The starting design is a nanobody of 117 residues, modelled against an NlpE C-terminal OB domain-containing protein from an unclassified Agarivorans. Every structure and outcome described here reflects a prediction model's reading of the interface, and none comes from a laboratory measurement.

Target sequence: MPYRYYSLLCTLISISSLVSCAPQTSPIKGSFVFGHEAREFIPCGGEALWWQAEPLVTAELLEYYRANIAKPYQAIYVTVQGERLAAQVDGFASEYPAVFEINRVIDWQLTVPSNCQSPQY

Starting nanobody: QVQLQESGGGLVQAGGSLRLSCKASGIIVSSFIMTWYRQAPGKERELVALIKTSGSTSTVDSVKGRFTISRDNVQNTVYLEMNNLKPEDTAVYYCNAFDSLTSTNYWGQGTQVTVSS

A model of the two together, with the target as the first chain:
């Protein structure tokens, strides 16, 4: 109970400095996979990336995915904001040319549209 | 106690329409991911459509453009509007509520939809 009163008393410092409401990059659509040792994000027309995120950013999506997506490693269609980071040197992420840091999940759909395919360039 | 009660199923000819209802008690439907599933005889249960806590919806390709999920927060009820029904839509339809905070699924008893040719 005391934590809640301190939260009210500290509004000038904590709430203002912790809120990051600045717009991120433009939204990106792509296929999304989550599973044991699998975190794949493929922007529509782009290359496969390893995704990562702070836990709260993807909490609802991952919990639903883990509990309810019927097929293992089933791709779903997401609209996200984030940024491309340098490839990791170790672990399963090192199999990918880069890491995509998801900063916001805007929406997700159960089926990847046919027009969201790997580029044929 | 969470209870989901489906209604609105029945026998309809191909090309017809039905609206299924899922009346909830013990939860507030806008705080859960609400989903319609269906199970045809001898087949696995499959997801049909869902409405997220945000209010945005998702549907599977086989029913896209024919089925619409919606929610009435005042009546605490979720609907599945089913149009242009086909014999392959014949199944028991189940309402589901998923609590993403506890990873808990709640299930209704199902309502039968039968589409005759």

Residues are numbered sequentially along each chain, without an antibody numbering scheme. The nanobody spans two neighbouring parts of the target. One is helical and presents E60, E63, Y64, A67 and N68, which are met mainly by CDR3, together with I33 of CDR1 and T53 of CDR2. The other is a strand, D107 to Q109, that runs into a loop at L110 and T111. CDR2 lies along the strand, framework residues L47 and D61 touch the loop, and the binder's L50 sits between the two parts.

Each step applies one or two swaps to the working design, the best one found up to that point.

## Step 1: positions 98 and 100

The first step is F98→N + S100→A, both in CDR3. F98 lies across the target's E63, Y64, A67 and N68, and S100 rests against E60. Predicted recognition of the target is poorer than in the starting design. The variant has no reliable placement, so its contacts cannot be read. A small polar amide is probably a poor substitute for a ring covering the helix, although the alanine may contribute.

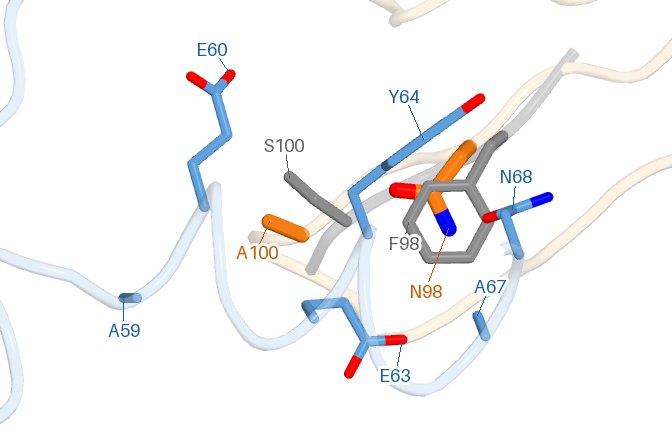
F98→N + S100→A near the target's E60, E63, Y64, A67 and N68, with old side chains in gray, new ones in orange and target residues in blue. These views use one predicted model apiece and draw its polar contacts as dashes; the discussion ignores those that don't recur across predictions.

## Step 2: positions 52 and 98

K52→W + F98→N pairs the same CDR3 swap with one in CDR2. K52 forms a salt bridge with the target's D107, hydrogen-bonds to the backbone of W108 and leans on that residue. The modelled bond with the target is far weaker than in the working design, and again no trustworthy pose emerges. Tryptophan cannot supply the charge, so the pair plausibly loosens strand and helix at once.

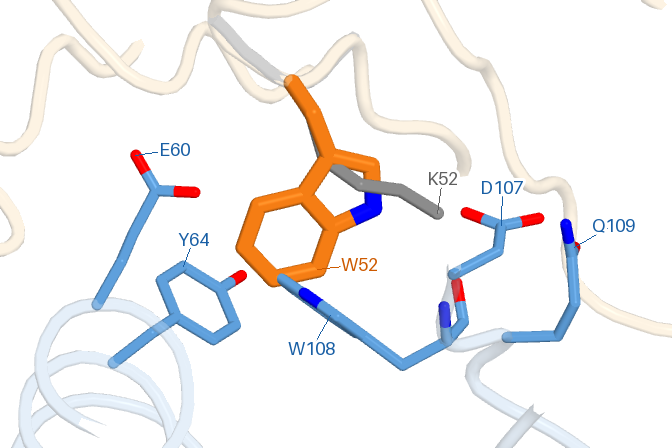
K52→W, laid onto the earlier design's pose, near the target's D107, W108 and Q109.

## Step 3: position 103

S103→T adds a methyl group to a CDR3 serine that hydrogen-bonds to the target's E63. In terms of predicted binding, this is a step backward. Threonine still touches E63, but the hydrogen bond is gone, perhaps because branching turns the hydroxyl away.

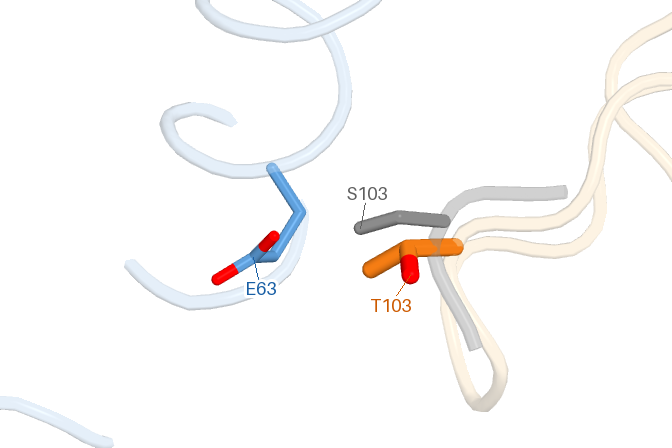
S103→T beside the target's E63.

## Step 4: positions 32 and 57

In F32→N + T57→P, the CDR1 phenylalanine has no steady target contact, while the CDR2 threonine makes a backbone hydrogen bond to the target's Q109. In simulations of the complex, the variant is predicted to bind more favorably, and it becomes the working design. N32 also stays clear of the target, P57 keeps the backbone bond, and F98 loses its contact with N68. These contacts do not explain the gain. Proline may stiffen CDR2 in a useful shape, but neither swap is tested alone.

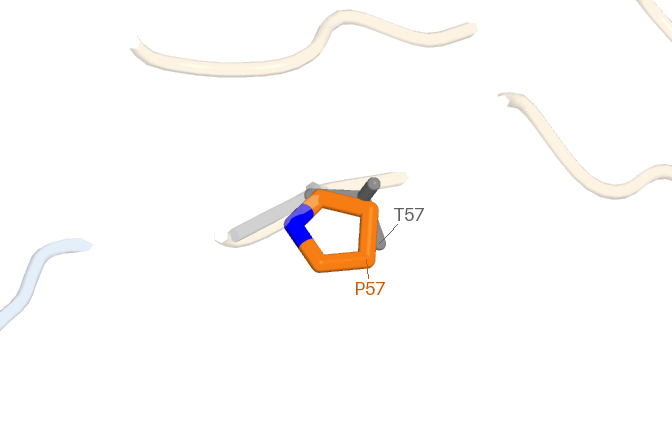
T57→P, with no target residue close enough to be drawn.

## Step 5: positions 35 and 105

T35→H + N105→A replaces a CDR1 threonine that only grazes the target's Y64 and a CDR3 asparagine that hydrogen-bonds to N68. Recognition is predicted to be much poorer than in the working design. H35 presses against Y64 and hydrogen-bonds to it, while A105 loses steady contact. New hydrogen bonds form to the target's N68 and T111, but the binder's I33 and T53 let go of E60, and S56 loses its bond to D107. The larger histidine may shift the binder at the cost of more valuable contacts.

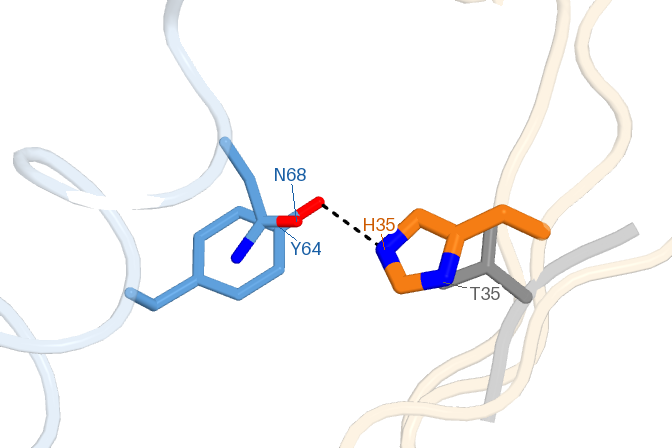
T35→H near the target's Y64 and N68.

## Step 6: position 100

S100→T alters the CDR3 serine resting against the target's E60. The computed bond with the target is about as strong as before, and the working design keeps its serine. Threonine makes the same contact, which suggests room for a methyl group but little reward for it.

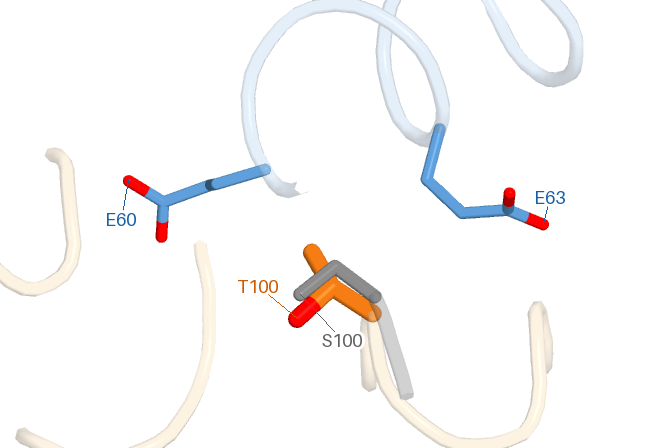
S100→T near the target's E60 and E63.

## Step 7: positions 33 and 56

I33→Y + S56→K enlarges two side chains. I33 now touches the target's E60, Y64 and W108, and S56 in CDR2 hydrogen-bonds to D107. For predicted binding, the pair is a setback. Y33 keeps its neighbours and adds a hydrogen bond to E60, K56 forms a salt bridge with D107, and further bonds appear to Y64, N68 and T111. However, the binder's T53 loses its hydrogen bond to E60, and P57 and S58 lose theirs to Q109. The added bulk seems to unseat CDR2.

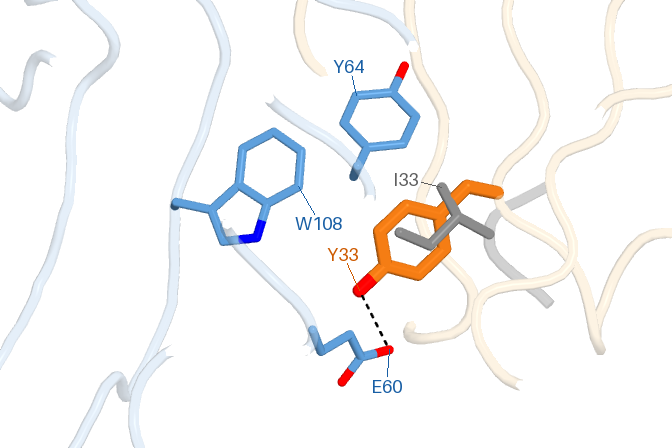
I33→Y among the target's E60, Y64 and W108.

## Step 8: position 103

S103→R puts a long, positive side chain in place of the serine bonded to the target's E63. The variant is predicted to bind less favorably than the working design. Arginine lies against E63 and forms a salt bridge, but it also comes close to the target's R66. Repulsion between these like charges may outweigh the new pairing.

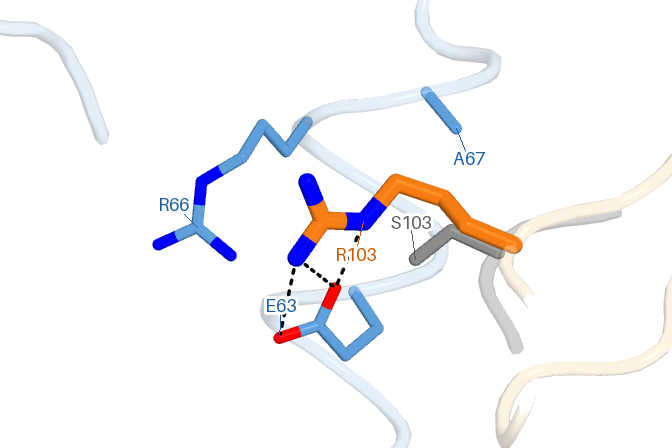
S103→R near the target's E63, R66 and A67.

## Step 9: positions 56 and 98

S56→V + F98→S removes both the hydroxyl bonded to the target's D107 and the ring covering E63, Y64 and A67. Predicted recognition falls sharply, and the model cannot place the variant with confidence. Valine offers aspartate no hydrogen bond, and serine covers little of the helix, so either could be responsible.

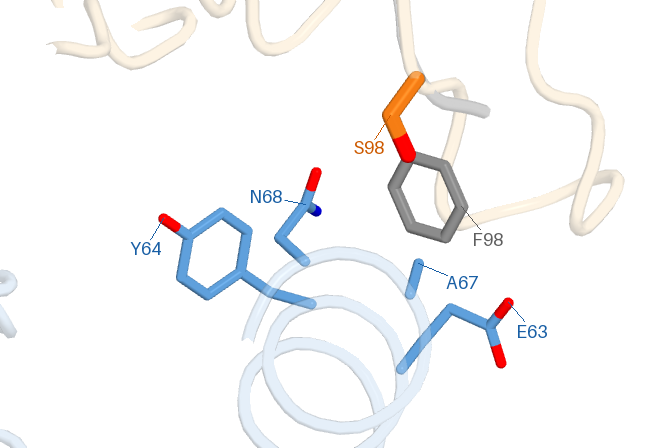
F98→S near the target's E63, Y64, A67 and N68.

## Step 10: positions 58 and 98

S58→H + F98→Y changes the same ring along with a CDR2 serine. S58 nestles against the target's Q109 and L110, hydrogen-bonding to Q109 and to the backbone of L110. The bond with the target is predicted to be far weaker, and no dependable pose results. Histidine may be too large for the serine's niche, so the result does not show whether tyrosine alone would be tolerated.

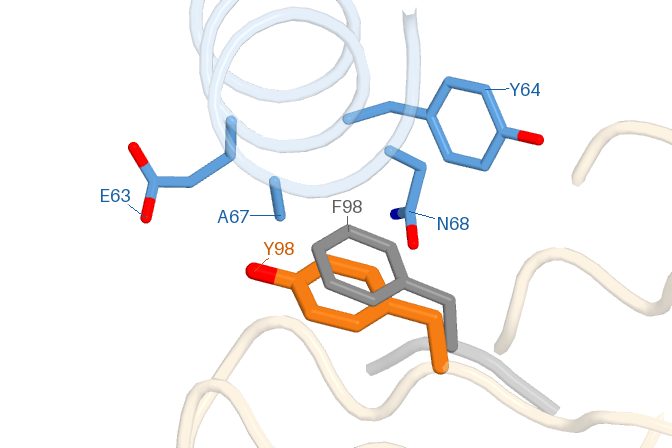
F98→Y, laid onto the earlier design's pose, near the target's E63, Y64, A67 and N68.

## Step 11: positions 50 and 103

L50→M + S103→K changes the CDR2 leucine that meets the target's Y64, W108 and L110, and the serine bonded to E63. In terms of modelled binding, the pair is an improvement, and both swaps are carried forward. M50 keeps the same hydrophobic neighbours, and K103 forms a salt bridge with E63 without arginine's close approach to R66. The binder's T35 and Y37 gain hydrogen bonds to Y64 and N68, respectively. A more adaptable side chain at 50 and a better placed charge at 103 could each help.

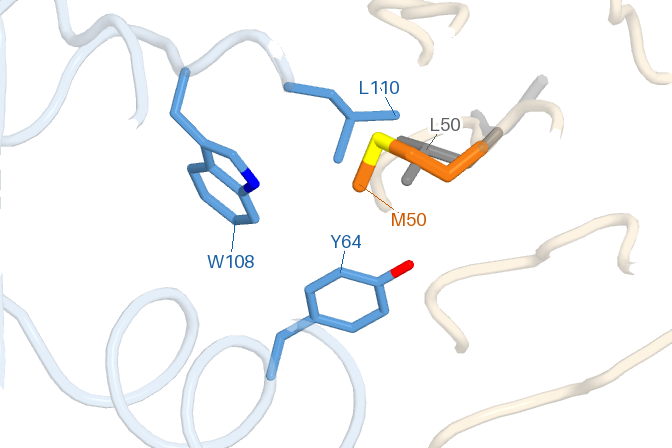
L50→M among the target's Y64, W108 and L110.

## Step 12: position 58

S58→G strips away the side chain that bonds to the target's Q109 and the backbone of L110. From the simulated complex, the variant is expected to bind far less favorably than the working design. Glycine loses those hydrogen bonds and only brushes Q109. Because this swap is made alone, it is good evidence that the serine matters, probably through both its hydroxyl and its close fit.

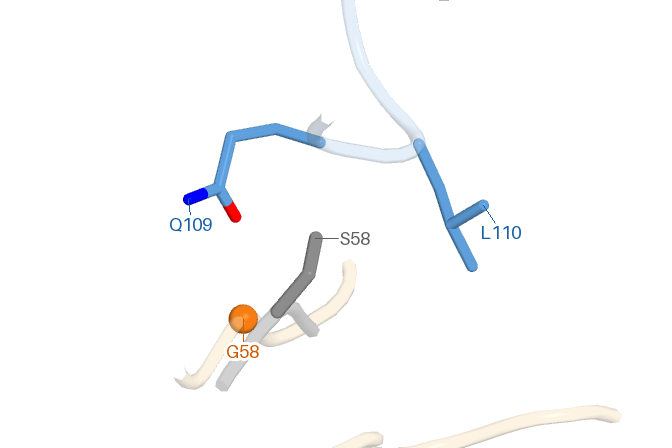
S58→G beside the target's Q109 and L110.

## Step 13: positions 56 and 103

S56→G + K103→R changes the serine bonded to the target's D107 and the lysine paired with E63. Computed recognition is much poorer than in the working design. R103 preserves the salt bridge, but G56 scarcely reaches D107. Although the binder's T59 gains a backbone bond to T111, P57 and S58 lose their bonds to Q109, and T53 sits less snugly on E60. A loosened CDR2 is a likely cause, and arginine may add to the cost.

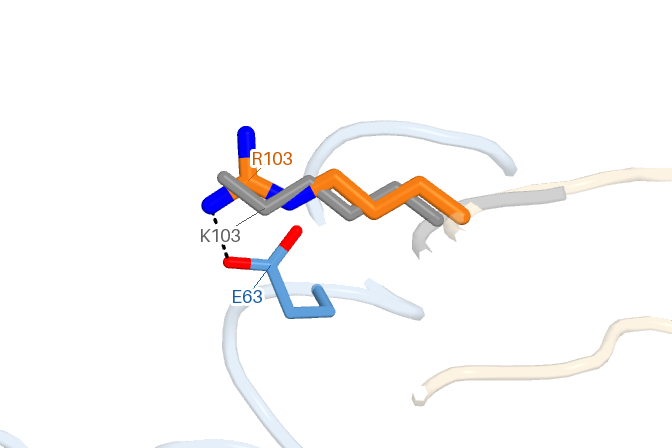
K103→R beside the target's E63.

## Step 14: position 50

M50→V shortens the side chain facing the target's Y64, W108 and L110. The predicted bond with the target is stronger, and valine joins the working design. It touches the same residues, while the binder's I33 loses contact with W108. The contacts alone do not account for the gain, but a compact hydrophobic group may let the surfaces settle together with less crowding.

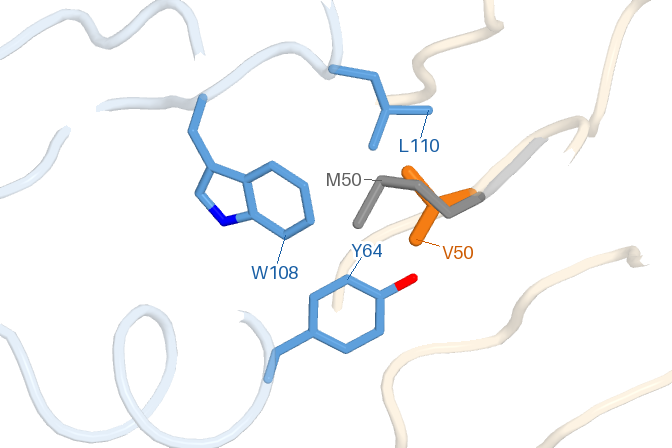
M50→V among the target's Y64, W108 and L110.

## Step 15: positions 96 and 105

N96→D + N105→W alters two CDR3 residues at the rim of the interface. Both skim the target's N68, and N105 now only lightly touches A67 as well. In predicted binding, this is a large step backward, and the pose becomes uncertain. The new charge or the bulky indole may disturb CDR3, despite how little the original residues touch the target.

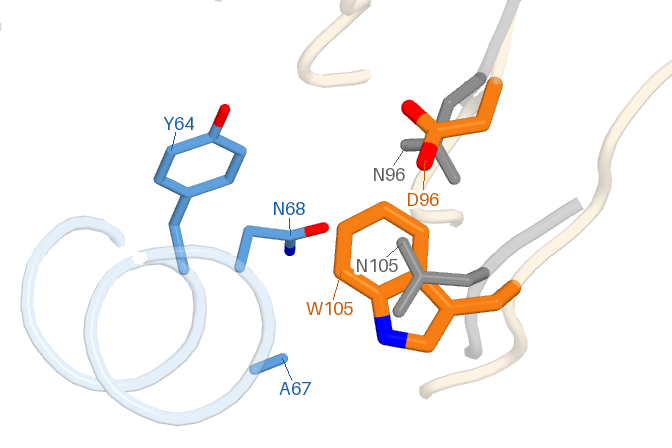
N96→D + N105→W, laid onto the earlier design's pose, near the target's Y64, A67 and N68.

## Step 16: positions 53 and 59

T53→L + T59→S changes two CDR2 threonines. T53 sits against the target's E60 and hydrogen-bonds to it, whereas T59 is marginally in touch with L110 and T111. In simulations, the variant is predicted to bind less favorably than the working design. L53 touches E60 but cannot hydrogen-bond through its side chain, S59 remains peripheral, and the binder's D61 loses a hydrogen bond to T111. Placing a nonpolar group against glutamate is a plausible cause, though it is not isolated.

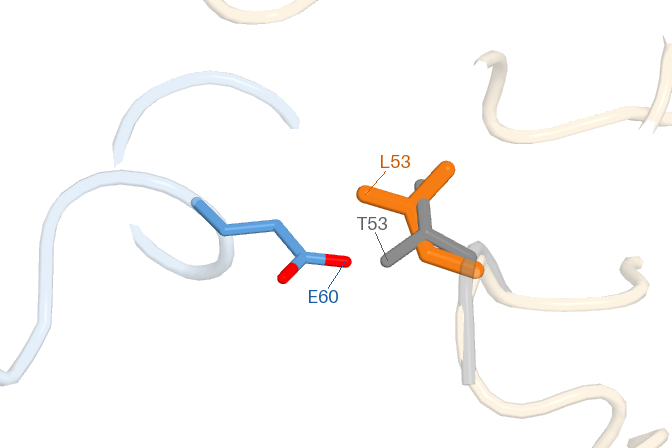
T53→L beside the target's E60.

## Step 17: position 50

V50→L restores the original residue where valine meets the target's Y64, W108 and L110. Recognition is predicted to be far poorer than in the working design. Leucine reaches the same residues, but the binder's D61 loses its hydrogen bond to T111, and S100 leaves E60. Losses at opposite ends of the interface suggest that extra bulk in the middle changes how the whole binder sits, which fits valine's advantage over methionine.

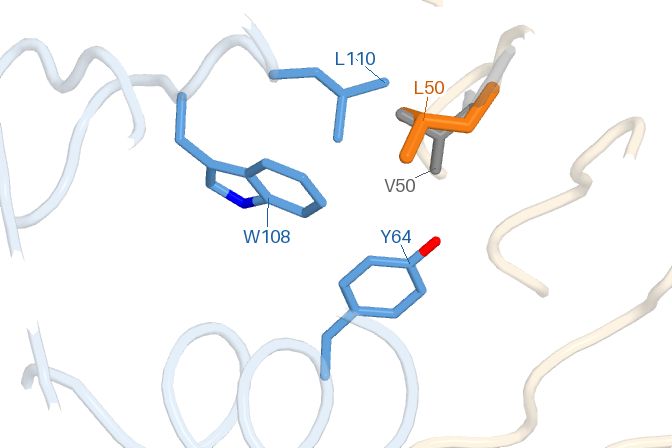
V50→L among the target's Y64, W108 and L110.

## Step 18: position 56

S56→G, this time alone, removes the hydroxyl bonded to the target's D107. The modelled bond with the target is weaker than in the working design. Glycine bonds to D107 through its backbone instead, apparently an incomplete substitute, and may also leave the loop more flexible.

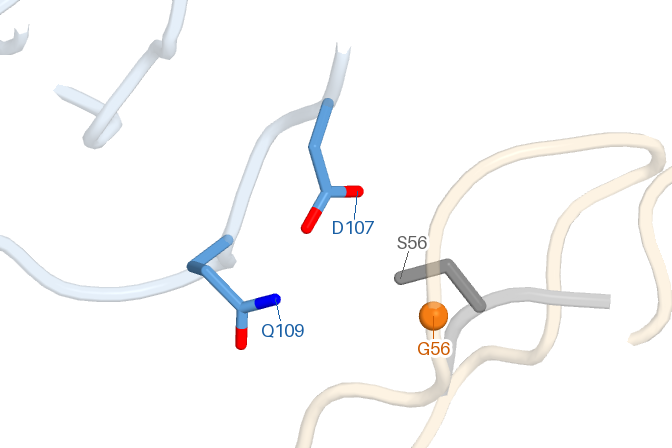
S56→G near the target's D107 and Q109.

## The resulting design and what the target favors

The best design overall comes from step 14 and differs from the start by F32→N + L50→V + T57→P + S103→K. Its interface is confidently modelled, and its predicted binding is far better than that of the starting design.

Final sequence: QVQLQESGGGLVQAGGSLRLSCKASGIIVSSNIMTWYRQAPGKERELVAVIKTSGSPSTVDSVKGRFTISRDNVQNTVYLEMNNLKPEDTAVYYCNAFDSLTKTNYWGQGTQVTVSS

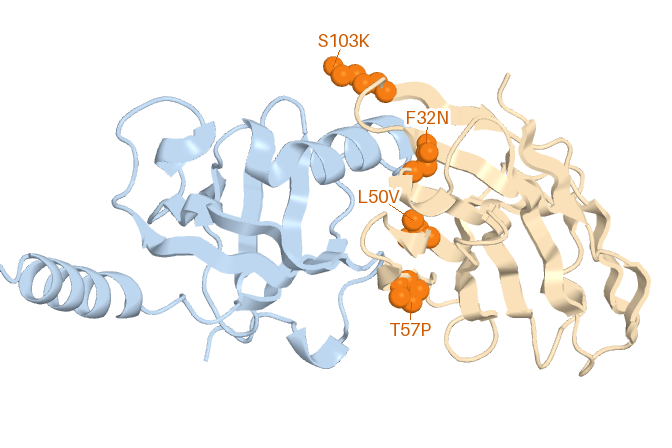
The whole final complex, with the target in pale blue, the binder in pale orange and the side chains that differ from the start as orange spheres.

At the centre, the predictions favor a compact hydrophobic residue at binder position 50, facing the target's Y64, W108 and L110. Valine outperforms both methionine and leucine in direct comparisons.

Along the strand, they favor small hydroxyl side chains, with S58 bonding to the target's Q109 and L110, and S56 to D107. Glycine alone is costly at either position, especially 58. The binder's K52 supplies a positive partner for D107, and P57 preserves the backbone bond to Q109, though neither is tested separately.

On the helix, the favored designs keep F98 over the target's E63, Y64 and A67. Every variant replacing it loses a reliable pose, although each carries a second swap. The target's E60 is met by I33, a hydrogen-bonding T53 and a small residue at 100, where serine and threonine serve about equally. E63 appears to suit lysine at 103, which arrives only as part of a pair, whereas threonine and arginine each fare worse than serine.

The predictions argue against crowding the centre, bringing positive charge close to the target's R66, and adding bulk that displaces CDR2. Above all, they favor preserving the hold on E60, D107 and Q109, since new hydrogen bonds and salt bridges do not make up for loosening it.